Interviewer: The starting design is a 79-residue minibinder: MFLFFLENKEKLKEVVRQIAEEYSDDPIEVLDKLYKDVFIAFFSREEIAEIFRELGLPVTLEDVSRASKKYRKEVFGEE

Its target is a Ras-associating domain-containing protein: MSVDEVIKSTLDDNGLEHRQEGPGRFFVTLPGSKKLQTNCWLVVAEHALVVEAFVCRQPDEAHEEVYRYLLRRNAKLYGVHYTLDANGDVYLVGRIGLHAVTSEELDRVLGQVLEAADGDFNTLLELGFATAIRREWGWRESRGESLANLQPFRQLVEREGPLEPLHDKP

Folding the sequences together gives this model.
């Protein structure tokens, strides 16, 4: 089986939402419980299958604390690692040598991408986007909007307090 | 304004459409308003540009980066 056939059959067998955008180019959406969607590119290059998943934009704040956390996480990840792109955006990246692209190996690497992106989601938000969360909480409280999907950050907001929204449009 | 925190692509597309209808038909003004009003940290620059293109409001990746930098300067005083 070609590398493309191995990739497609693995994604199909795992029921993963995906599309192929030409030979050797697959866009995969991994479903999570906290980070609901993690988008991942799988790209066949000269010697390896390149795995690249967007995690979040450049942190708003607490950069040293965020990057220290990411470095510690890298030591425990299989086949991928956190890194920054030229804009400071956070990605999980990895390479699987073409000779090693099997359904089992791809499944293991994609599982690690999902476990990391979803599992680290709340920590990354609390460290690097605390101000944005506190503003959103304050805005929702002021309007009587639901706080349901912000409950994981309740202790952060109780500790630090809500913030005033930025210049309010309504 | 960060109403769609943790939301999916289709929800963000609806928010962008609403901004374009209610605030401005200028793609750059819509983009600036989006950064100001909505928490979009979990959408890549490519996804934002794709959403805008689909709505007939094309912006480049450079436009998205400038909007991000403008927001960060305004909110955090970054250069």
């Amino acid at each position: 089986m070609s590398v493309d056939e191995v990739i497609k059959s693995t994604l199909d067998d795992n029921g993963l939402e995906h599309r192929q955008e030409g030979p050797g180019r697959f866009f995969v959406t991994l479903p999570g419980s906290k980070k609901l969607q993690t988008n991942c590119w799988l790209v066949v290059a000269e010697h390896a299958l390149v795995v690249e998943a967007f995690v979040c934009r450049q942190p708003d704040e607490a950069h040293e604390e965020v990057y220290r956390y990411l470095l510690r996480r890298n030591a425990k990840l299989y086949g991928v690692h956190y890194t920054l792109d030229a804009n400071g955006d956070v990605y999980l990246v990895g390479r699987i040598g073409l000779h090693a692209v099997t359904s089992e190996e791809l499944d293991r690497v994609l599982g690690q991408v999902l476990e990391a992106a979803d599992g680290d989601f709340n920590t990354l938000l609390e460290l690097g986007f605390a101000t944005a969360i506190r503003r959103e909480w304050g805005w929702r409280e002021s309007r009587g909007e639901s706080l349901a999907n912000l409950q994981p950050f309740r202790q952060l907001v109780e500790r630090e307090g809500p913030l005033e929204p930025l210049h309010d449009k309504p | 304004m960060f109403l769609f925190f943790l939301e999916n692509k289709e929800k963000l597309k609806e928010v962008v459409r609403q901004i374009a209808e209610e605030y401005s038909d200028d793609p750059i003004e819509v983009l600036d308003k989006l950064y100001k009003d909505v928490f979009i940290a979990f959408f890549s620059r490519e996804e934002i540009a794709e959403i805008f293109r689909e709505l007939g409001l094309p912006v480049t990746l450079e436009d998205v980066s400038r909007a991000s930098k403008k927001y960060r300067k305004e909110v955090f005083g970054e250069e």

How does the binder sit?

Designer: Every structure and binding effect here is computed rather than measured. Binder Phe39 and Phe42 lie against a hydrophobic patch around target Leu125, while binder Ala41 forms a backbone hydrogen bond with target Arg57. Binder Arg45 and Arg72 make salt bridges to target Asp89 and Asp60, respectively.

Interviewer: What happens with the binder mutations p.Glu7Gln and p.Asp37Tyr?

Designer: Glu7 has no stable contact, and Asp37 rests on target Lys169. Predicted binding is improved, so this variant becomes the parent sequence. Gln7 hydrogen-bonds to the backbone of target Lys34 and Leu36, and Tyr37 meets target His167. An amide can donate hydrogen bonds where a carboxylate cannot, which may help, though either mutation could be responsible.

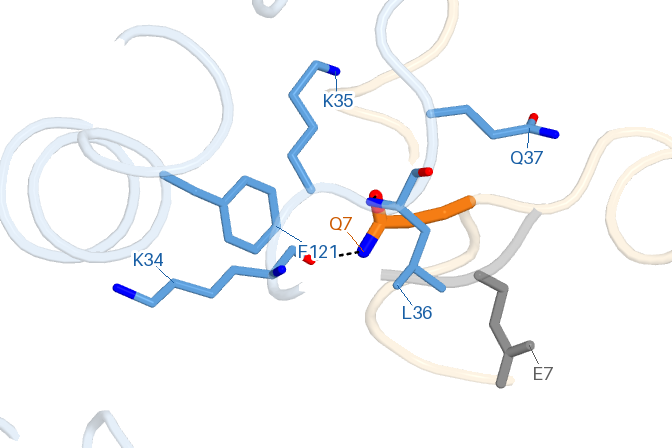
Binder p.Glu7Gln, with the old side chain gray and the new orange, beside target Lys34, Lys35, Leu36 and Phe121 in blue. Throughout, dashed lines are the polar contacts of just the one model drawn; the text counts only contacts that most of the models share.

Interviewer: And p.Ser65Asn with p.Arg72Leu?

Designer: Ser65 grazes target Asn87, while Arg72 engages target Gln58, Pro59, Asp60 and His63. The pair is predicted to be neutral, and the parent stays. Asn65 remains peripheral, and Leu72 merely leans on target Asp60. The contacts don't explain why losing those polar bonds is tolerated.

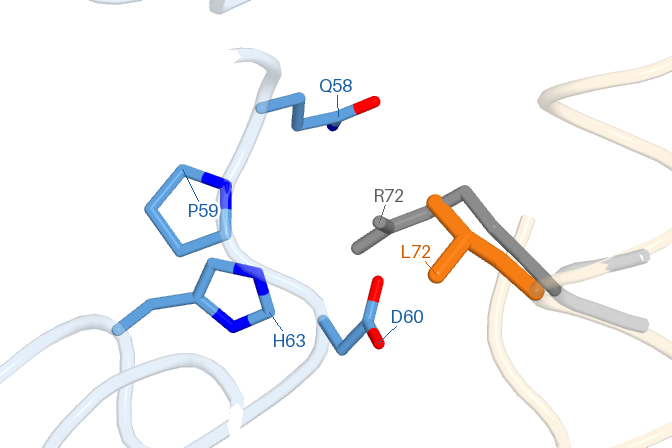
Binder p.Arg72Leu near target Gln58, Pro59, Asp60 and His63.

Interviewer: What about p.Phe2Tyr and p.Phe42Asp?

Designer: Phe2 touches target Pro170, and Phe42 covers target Cys56, Phe121 and Leu125. This variant is predicted to bind more weakly. Tyr2 moves to target Trp139, and Asp42 gains a salt bridge to target Lys35 but leaves Cys56 and Leu125. A charge beside that hydrophobic patch may cost more than the bridge repays.

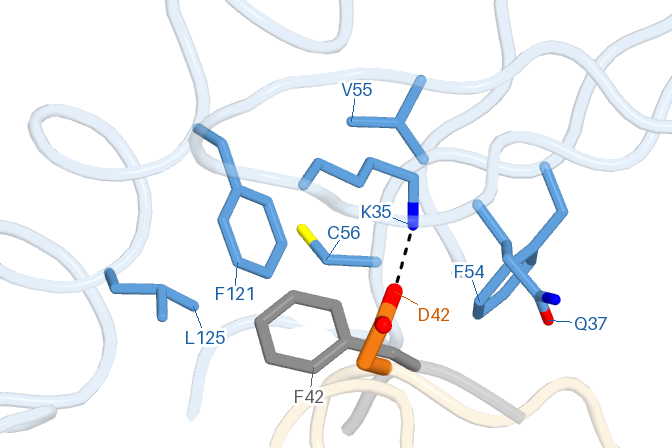
Binder p.Phe42Asp among target Lys35, Cys56, Phe121 and Leu125.

Interviewer: How do p.Ser44Val and p.Arg45Lys fare?

Designer: Ser44 sits against target Phe54, and Arg45 contacts target Asn87 and Asp89. Predicted binding is greatly reduced. Val44 keeps its neighbour, but Lys45 loses the salt bridge, perhaps because lysine is shorter and lacks arginine's broad hydrogen-bonding head. The branched valine could also strain its loop.

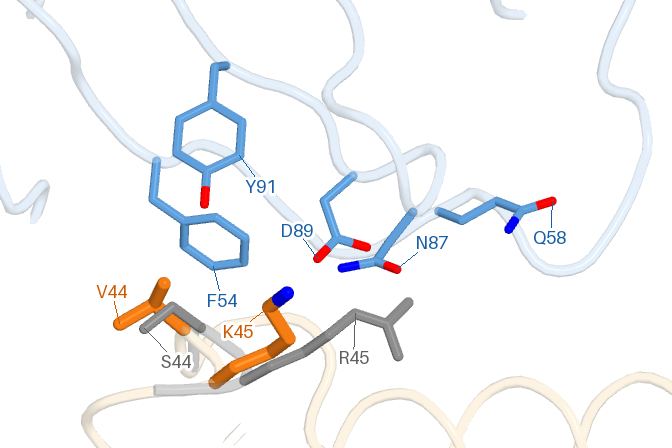
Binder p.Ser44Val and p.Arg45Lys facing target Phe54, Asn87 and Asp89.

Interviewer: What comes of p.Phe42Ala with p.Ser65Asn?

Designer: Phe42 lies on the hydrophobic patch, and Ser65 skims target Asn87. The combination is expected to enhance affinity and joins the parent sequence. Ala42 touches only target Phe121, Asn65 still makes little contact, and binder Lys36 and Tyr37 pick up target His167 and Asp168. A smaller side chain may let the binder settle differently, but neither mutation is tested alone.

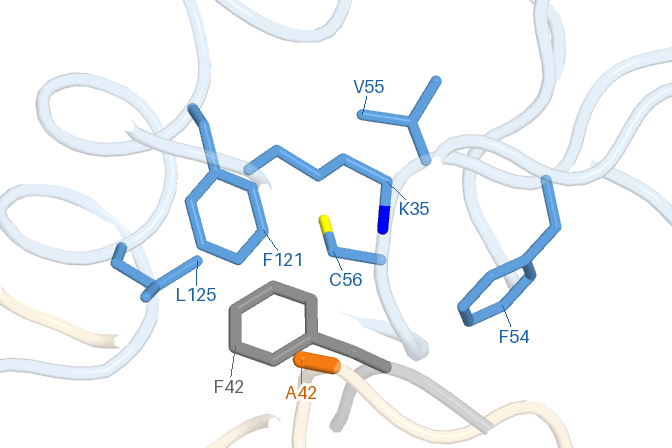
Binder p.Phe42Ala beside target Cys56, Phe121 and Leu125.

Interviewer: And p.Arg45Lys with p.Phe76Gly?

Designer: Arg45 pairs with target Asp89, and Phe76 rests on target Asp60 and Thr131. Together they are predicted to impair binding. Lys45 keeps the salt bridge this time, but Gly76 loses contact and the binder shifts. A broken bridge therefore cannot explain both lysine variants; here, glycine may also loosen the helix.

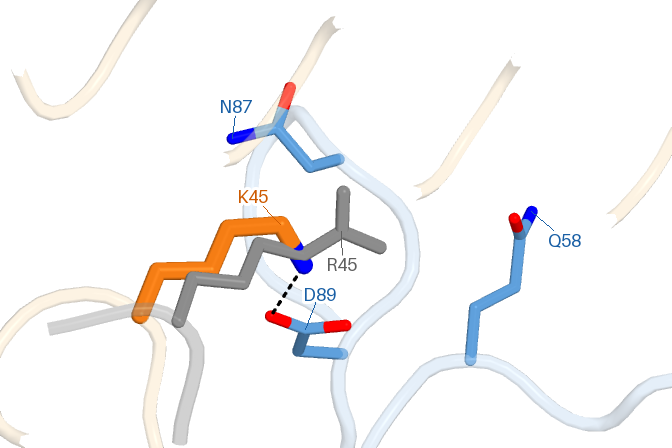
Binder p.Arg45Lys near target Gln58, Asn87 and Asp89.

Interviewer: What do p.Tyr37Asp and p.Ala41Pro do?

Designer: Tyr37 lies along target His167 through Pro170, while Ala41 bonds to target Arg57 and touches Phe129. Predicted binding is unchanged. Asp37 retains only target His167, whereas Pro41 preserves the backbone bond and adds packing against target Arg57 and Leu125. Gains and losses may cancel, and neither mutation is kept.

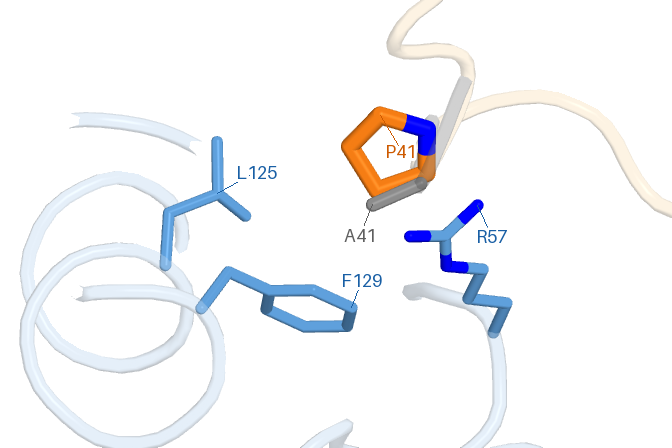
Binder p.Ala41Pro with target Arg57, Leu125 and Phe129.

Interviewer: How about p.Leu3Ala and p.Val75Leu?

Designer: Leu3 touches target Phe153, and Val75 touches target Leu166. This variant is predicted to be neutral, leaving the parent in place. Ala3 disengages and Leu75 keeps the same partner, suggesting that the Leu3 contact is dispensable.

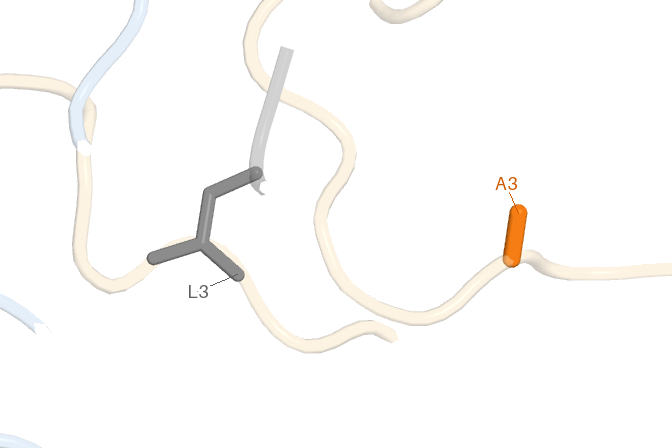
Binder p.Leu3Ala, with the old binder overlaid on the new pose and no target residue near enough to draw.

Interviewer: And p.Leu3Tyr with p.Phe4Gly?

Designer: Leu3 again starts on target Phe153, and Phe4 on target Leu36. The variant is predicted to bind more tightly and becomes the parent sequence. Tyr3 lies against target Trp139, and the Gly4 backbone hydrogen-bonds to target Glu136. Glycine's flexibility may let the two aromatic side chains meet.

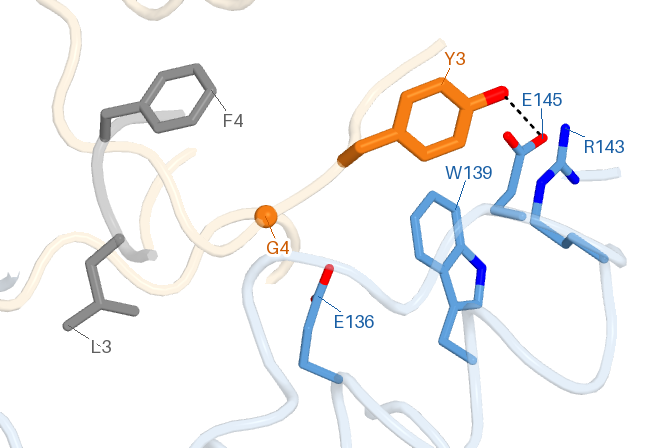
Binder p.Leu3Tyr and p.Phe4Gly near target Glu136 and Trp139, with the old binder overlaid on the new pose.

Interviewer: What follows from p.Phe5Ile and p.Tyr35Ile?

Designer: Phe5 contacts target Phe121, Leu125 and Leu150, while Tyr35 brushes target Arg57. Predicted binding is unchanged, so the parent stands. Ile5 only grazes target Arg140, and Ile35 stays marginal. The contacts don't show why the lost packing matters so little.

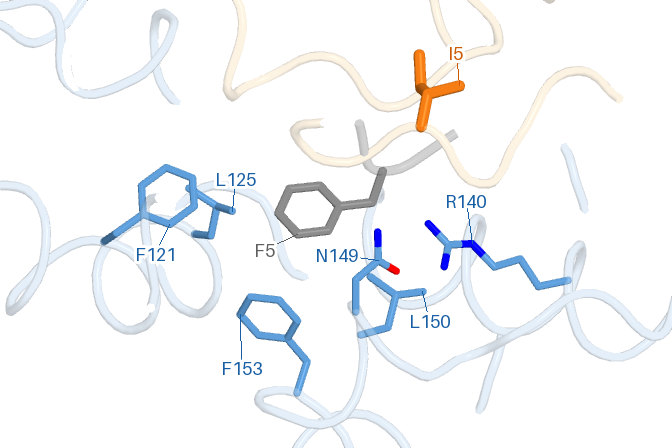
Binder p.Phe5Ile with target Phe121, Leu125, Arg140 and Leu150.

Interviewer: What about p.Tyr35Trp and p.Lys36Ser?

Designer: Tyr35 and Lys36 scarcely reach target Arg57 and Leu166, respectively. The pair is predicted to be deleterious. Ser36 gains a backbone hydrogen bond to target Lys169, but the binder moves, and its Phe39 leaves target Phe129 and Ala132. That lost packing plausibly outweighs the new bond.

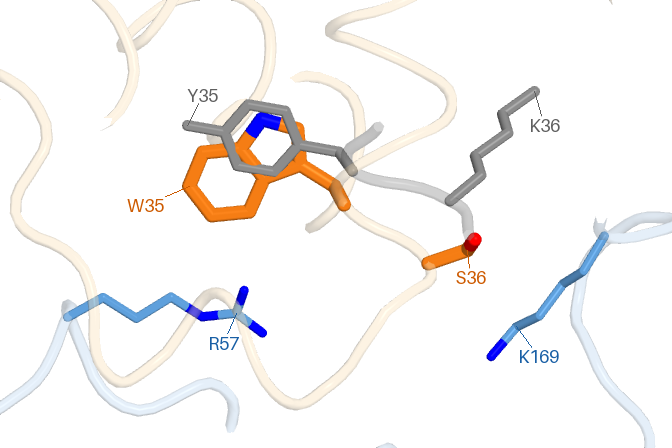
Binder p.Tyr35Trp and p.Lys36Ser beside target Arg57 and Lys169.

Interviewer: And p.Asn65Ser with p.Glu78Lys?

Designer: Asn65 lightly touches target Asn87, as Glu78 does target Asp60 and His63. These mutations are expected to reduce affinity. Ser65 hydrogen-bonds to target Asn87, and Lys78 finds no lasting partner. Binder Arg72 loses its bond to target Pro59 and approaches target Arg57, so charge repulsion may contribute.

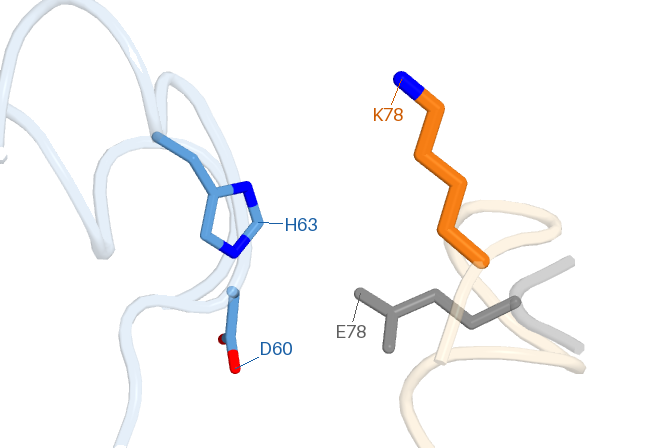
Binder p.Glu78Lys near target Asp60 and His63.

Interviewer: How do p.Asn65Gln and p.Val75Leu fare?

Designer: Asn65 skims target Asn87, and Val75 now just brushes target Arg135 and Leu166. The variant is predicted to bind much more weakly. Gln65 stays peripheral, Leu75 meets target Thr131 and Arg135, and binder Arg72 leaves target Gln58 and Pro59. Leu75 appears in an earlier neutral variant, casting suspicion on Gln65, although the parent differs.

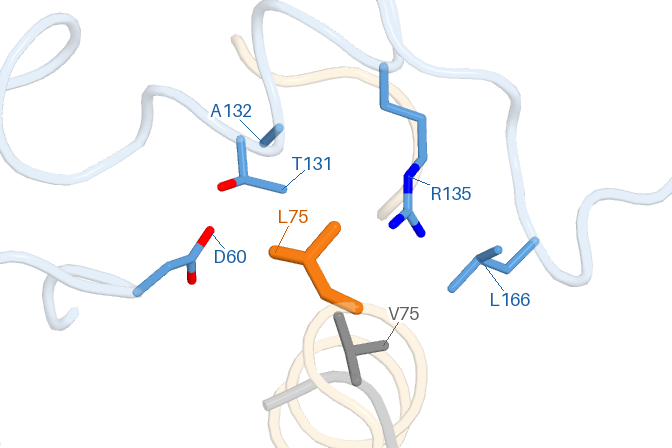
Binder p.Val75Leu among target Thr131, Arg135 and Leu166.

Interviewer: What happens with p.Met1Asn and p.Ser44Trp?

Designer: Met1 rests on target Lys169, and Ser44 on target Phe54. Predicted binding is reduced. Asn1 disengages, while Trp44 spreads across target Phe27, Trp41 and Phe54. More contact need not mean a better fit: the ring may be too bulky, or losing methionine may matter.

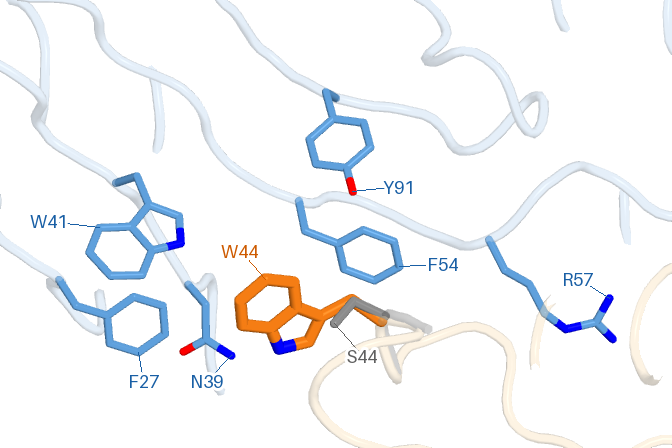
Binder p.Ser44Trp facing target Phe27, Trp41 and Phe54.

Interviewer: And p.Phe5Ile with p.Ala41Val?

Designer: Phe5 sits on the hydrophobic patch, and Ala41 contacts target Arg57 and Phe129. The combination is predicted to be neutral and is not kept. Ile5 again loses packing, while Val41 holds the backbone bond and reaches target Leu125. Position 41 probably tolerates substitution because its hydrogen bond uses the main chain.

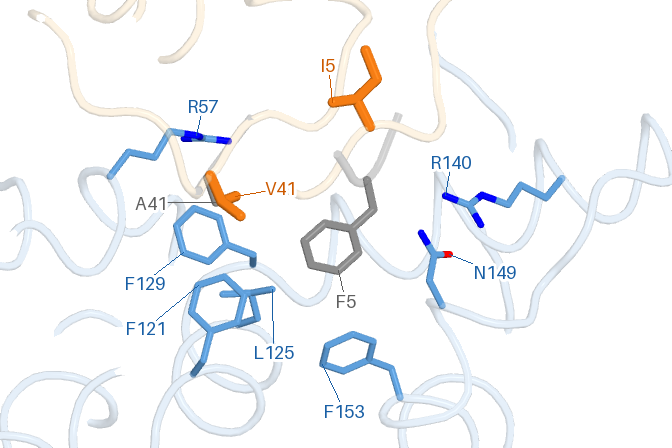
Binder p.Phe5Ile and p.Ala41Val with target Arg57, Phe121, Leu125 and Phe129.

Interviewer: What do p.Met1Gly and p.Phe39Leu do?

Designer: Met1 touches target Lys169, and Phe39 nestles among target Leu125, Phe129, Ala132 and Ile133. The mutations are predicted to impair binding. Neither new residue holds a contact, and the binder shifts. Leucine probably cannot fill the ring's space, though the loss of Met1 may contribute.

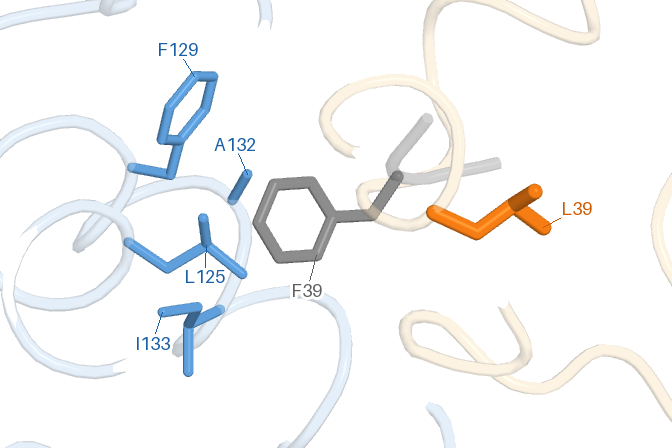
Binder p.Phe39Leu beside target Leu125, Phe129, Ala132 and Ile133.

Interviewer: What about p.Glu46Leu and p.Asn65Asp?

Designer: Glu46 and Asn65 make glancing contact with target Tyr91 and Asn87, respectively. The pair is predicted to be strongly deleterious. Leu46 has no stable partner, and Asp65 still grazes target Asn87. Negative charge might be unwelcome near that acidic region, but the contacts don't explain so large an effect.

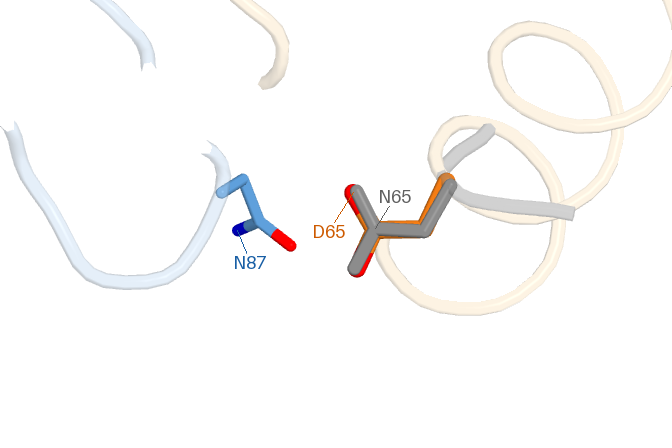
Binder p.Asn65Asp near target Asn87.

Interviewer: Which design comes out best overall?

Designer: The one carrying p.Leu3Tyr, p.Phe4Gly, p.Glu7Gln, p.Asp37Tyr, p.Phe42Ala and p.Ser65Asn. Its predicted binding is greatly improved over the start, and its interface is modelled with confidence.

Its sequence is: MFYGFLQNKEKLKEVVRQIAEEYSDDPIEVLDKLYKYVFIAAFSREEIAEIFRELGLPVTLEDVNRASKKYRKEVFGEE

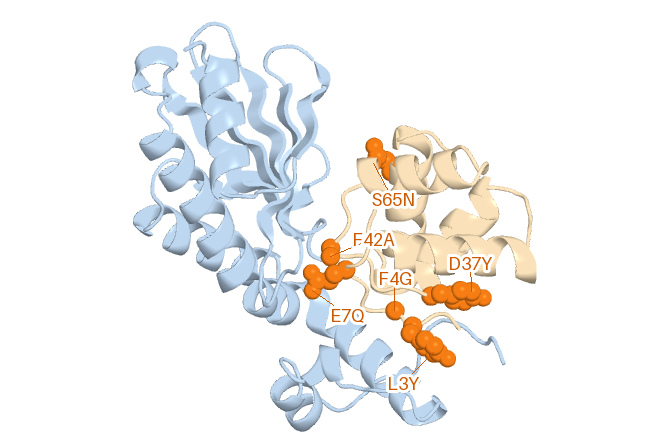
The whole final complex, with the target pale blue, the binder pale orange and side chains that differ from the start as orange spheres.

Interviewer: What does this target want from a binder?

Designer: The predictions favor an aromatic ring at binder position 39 against target Leu125 and Phe129, a compact residue at 41 bonding to the backbone of target Arg57, and arginine at 45 facing target Asp89. They also favor Gln7 against the backbone of target Lys34 and Leu36, Tyr3 with flexible Gly4 by target Trp139 and Glu136, and Phe76 on target Asp60 and Thr131. Small Ala42 and Ser44 suit the binder's central loop, and Asn65 seems worth keeping despite its faint contact.

They disfavor variants with aspartate at binder position 42, bulkier residues at 44, lysine at 45, leucine at 39 or glycine at 76, along with changes that dislodge Phe39. Because the mutations come in pairs, each single-position preference remains an inference.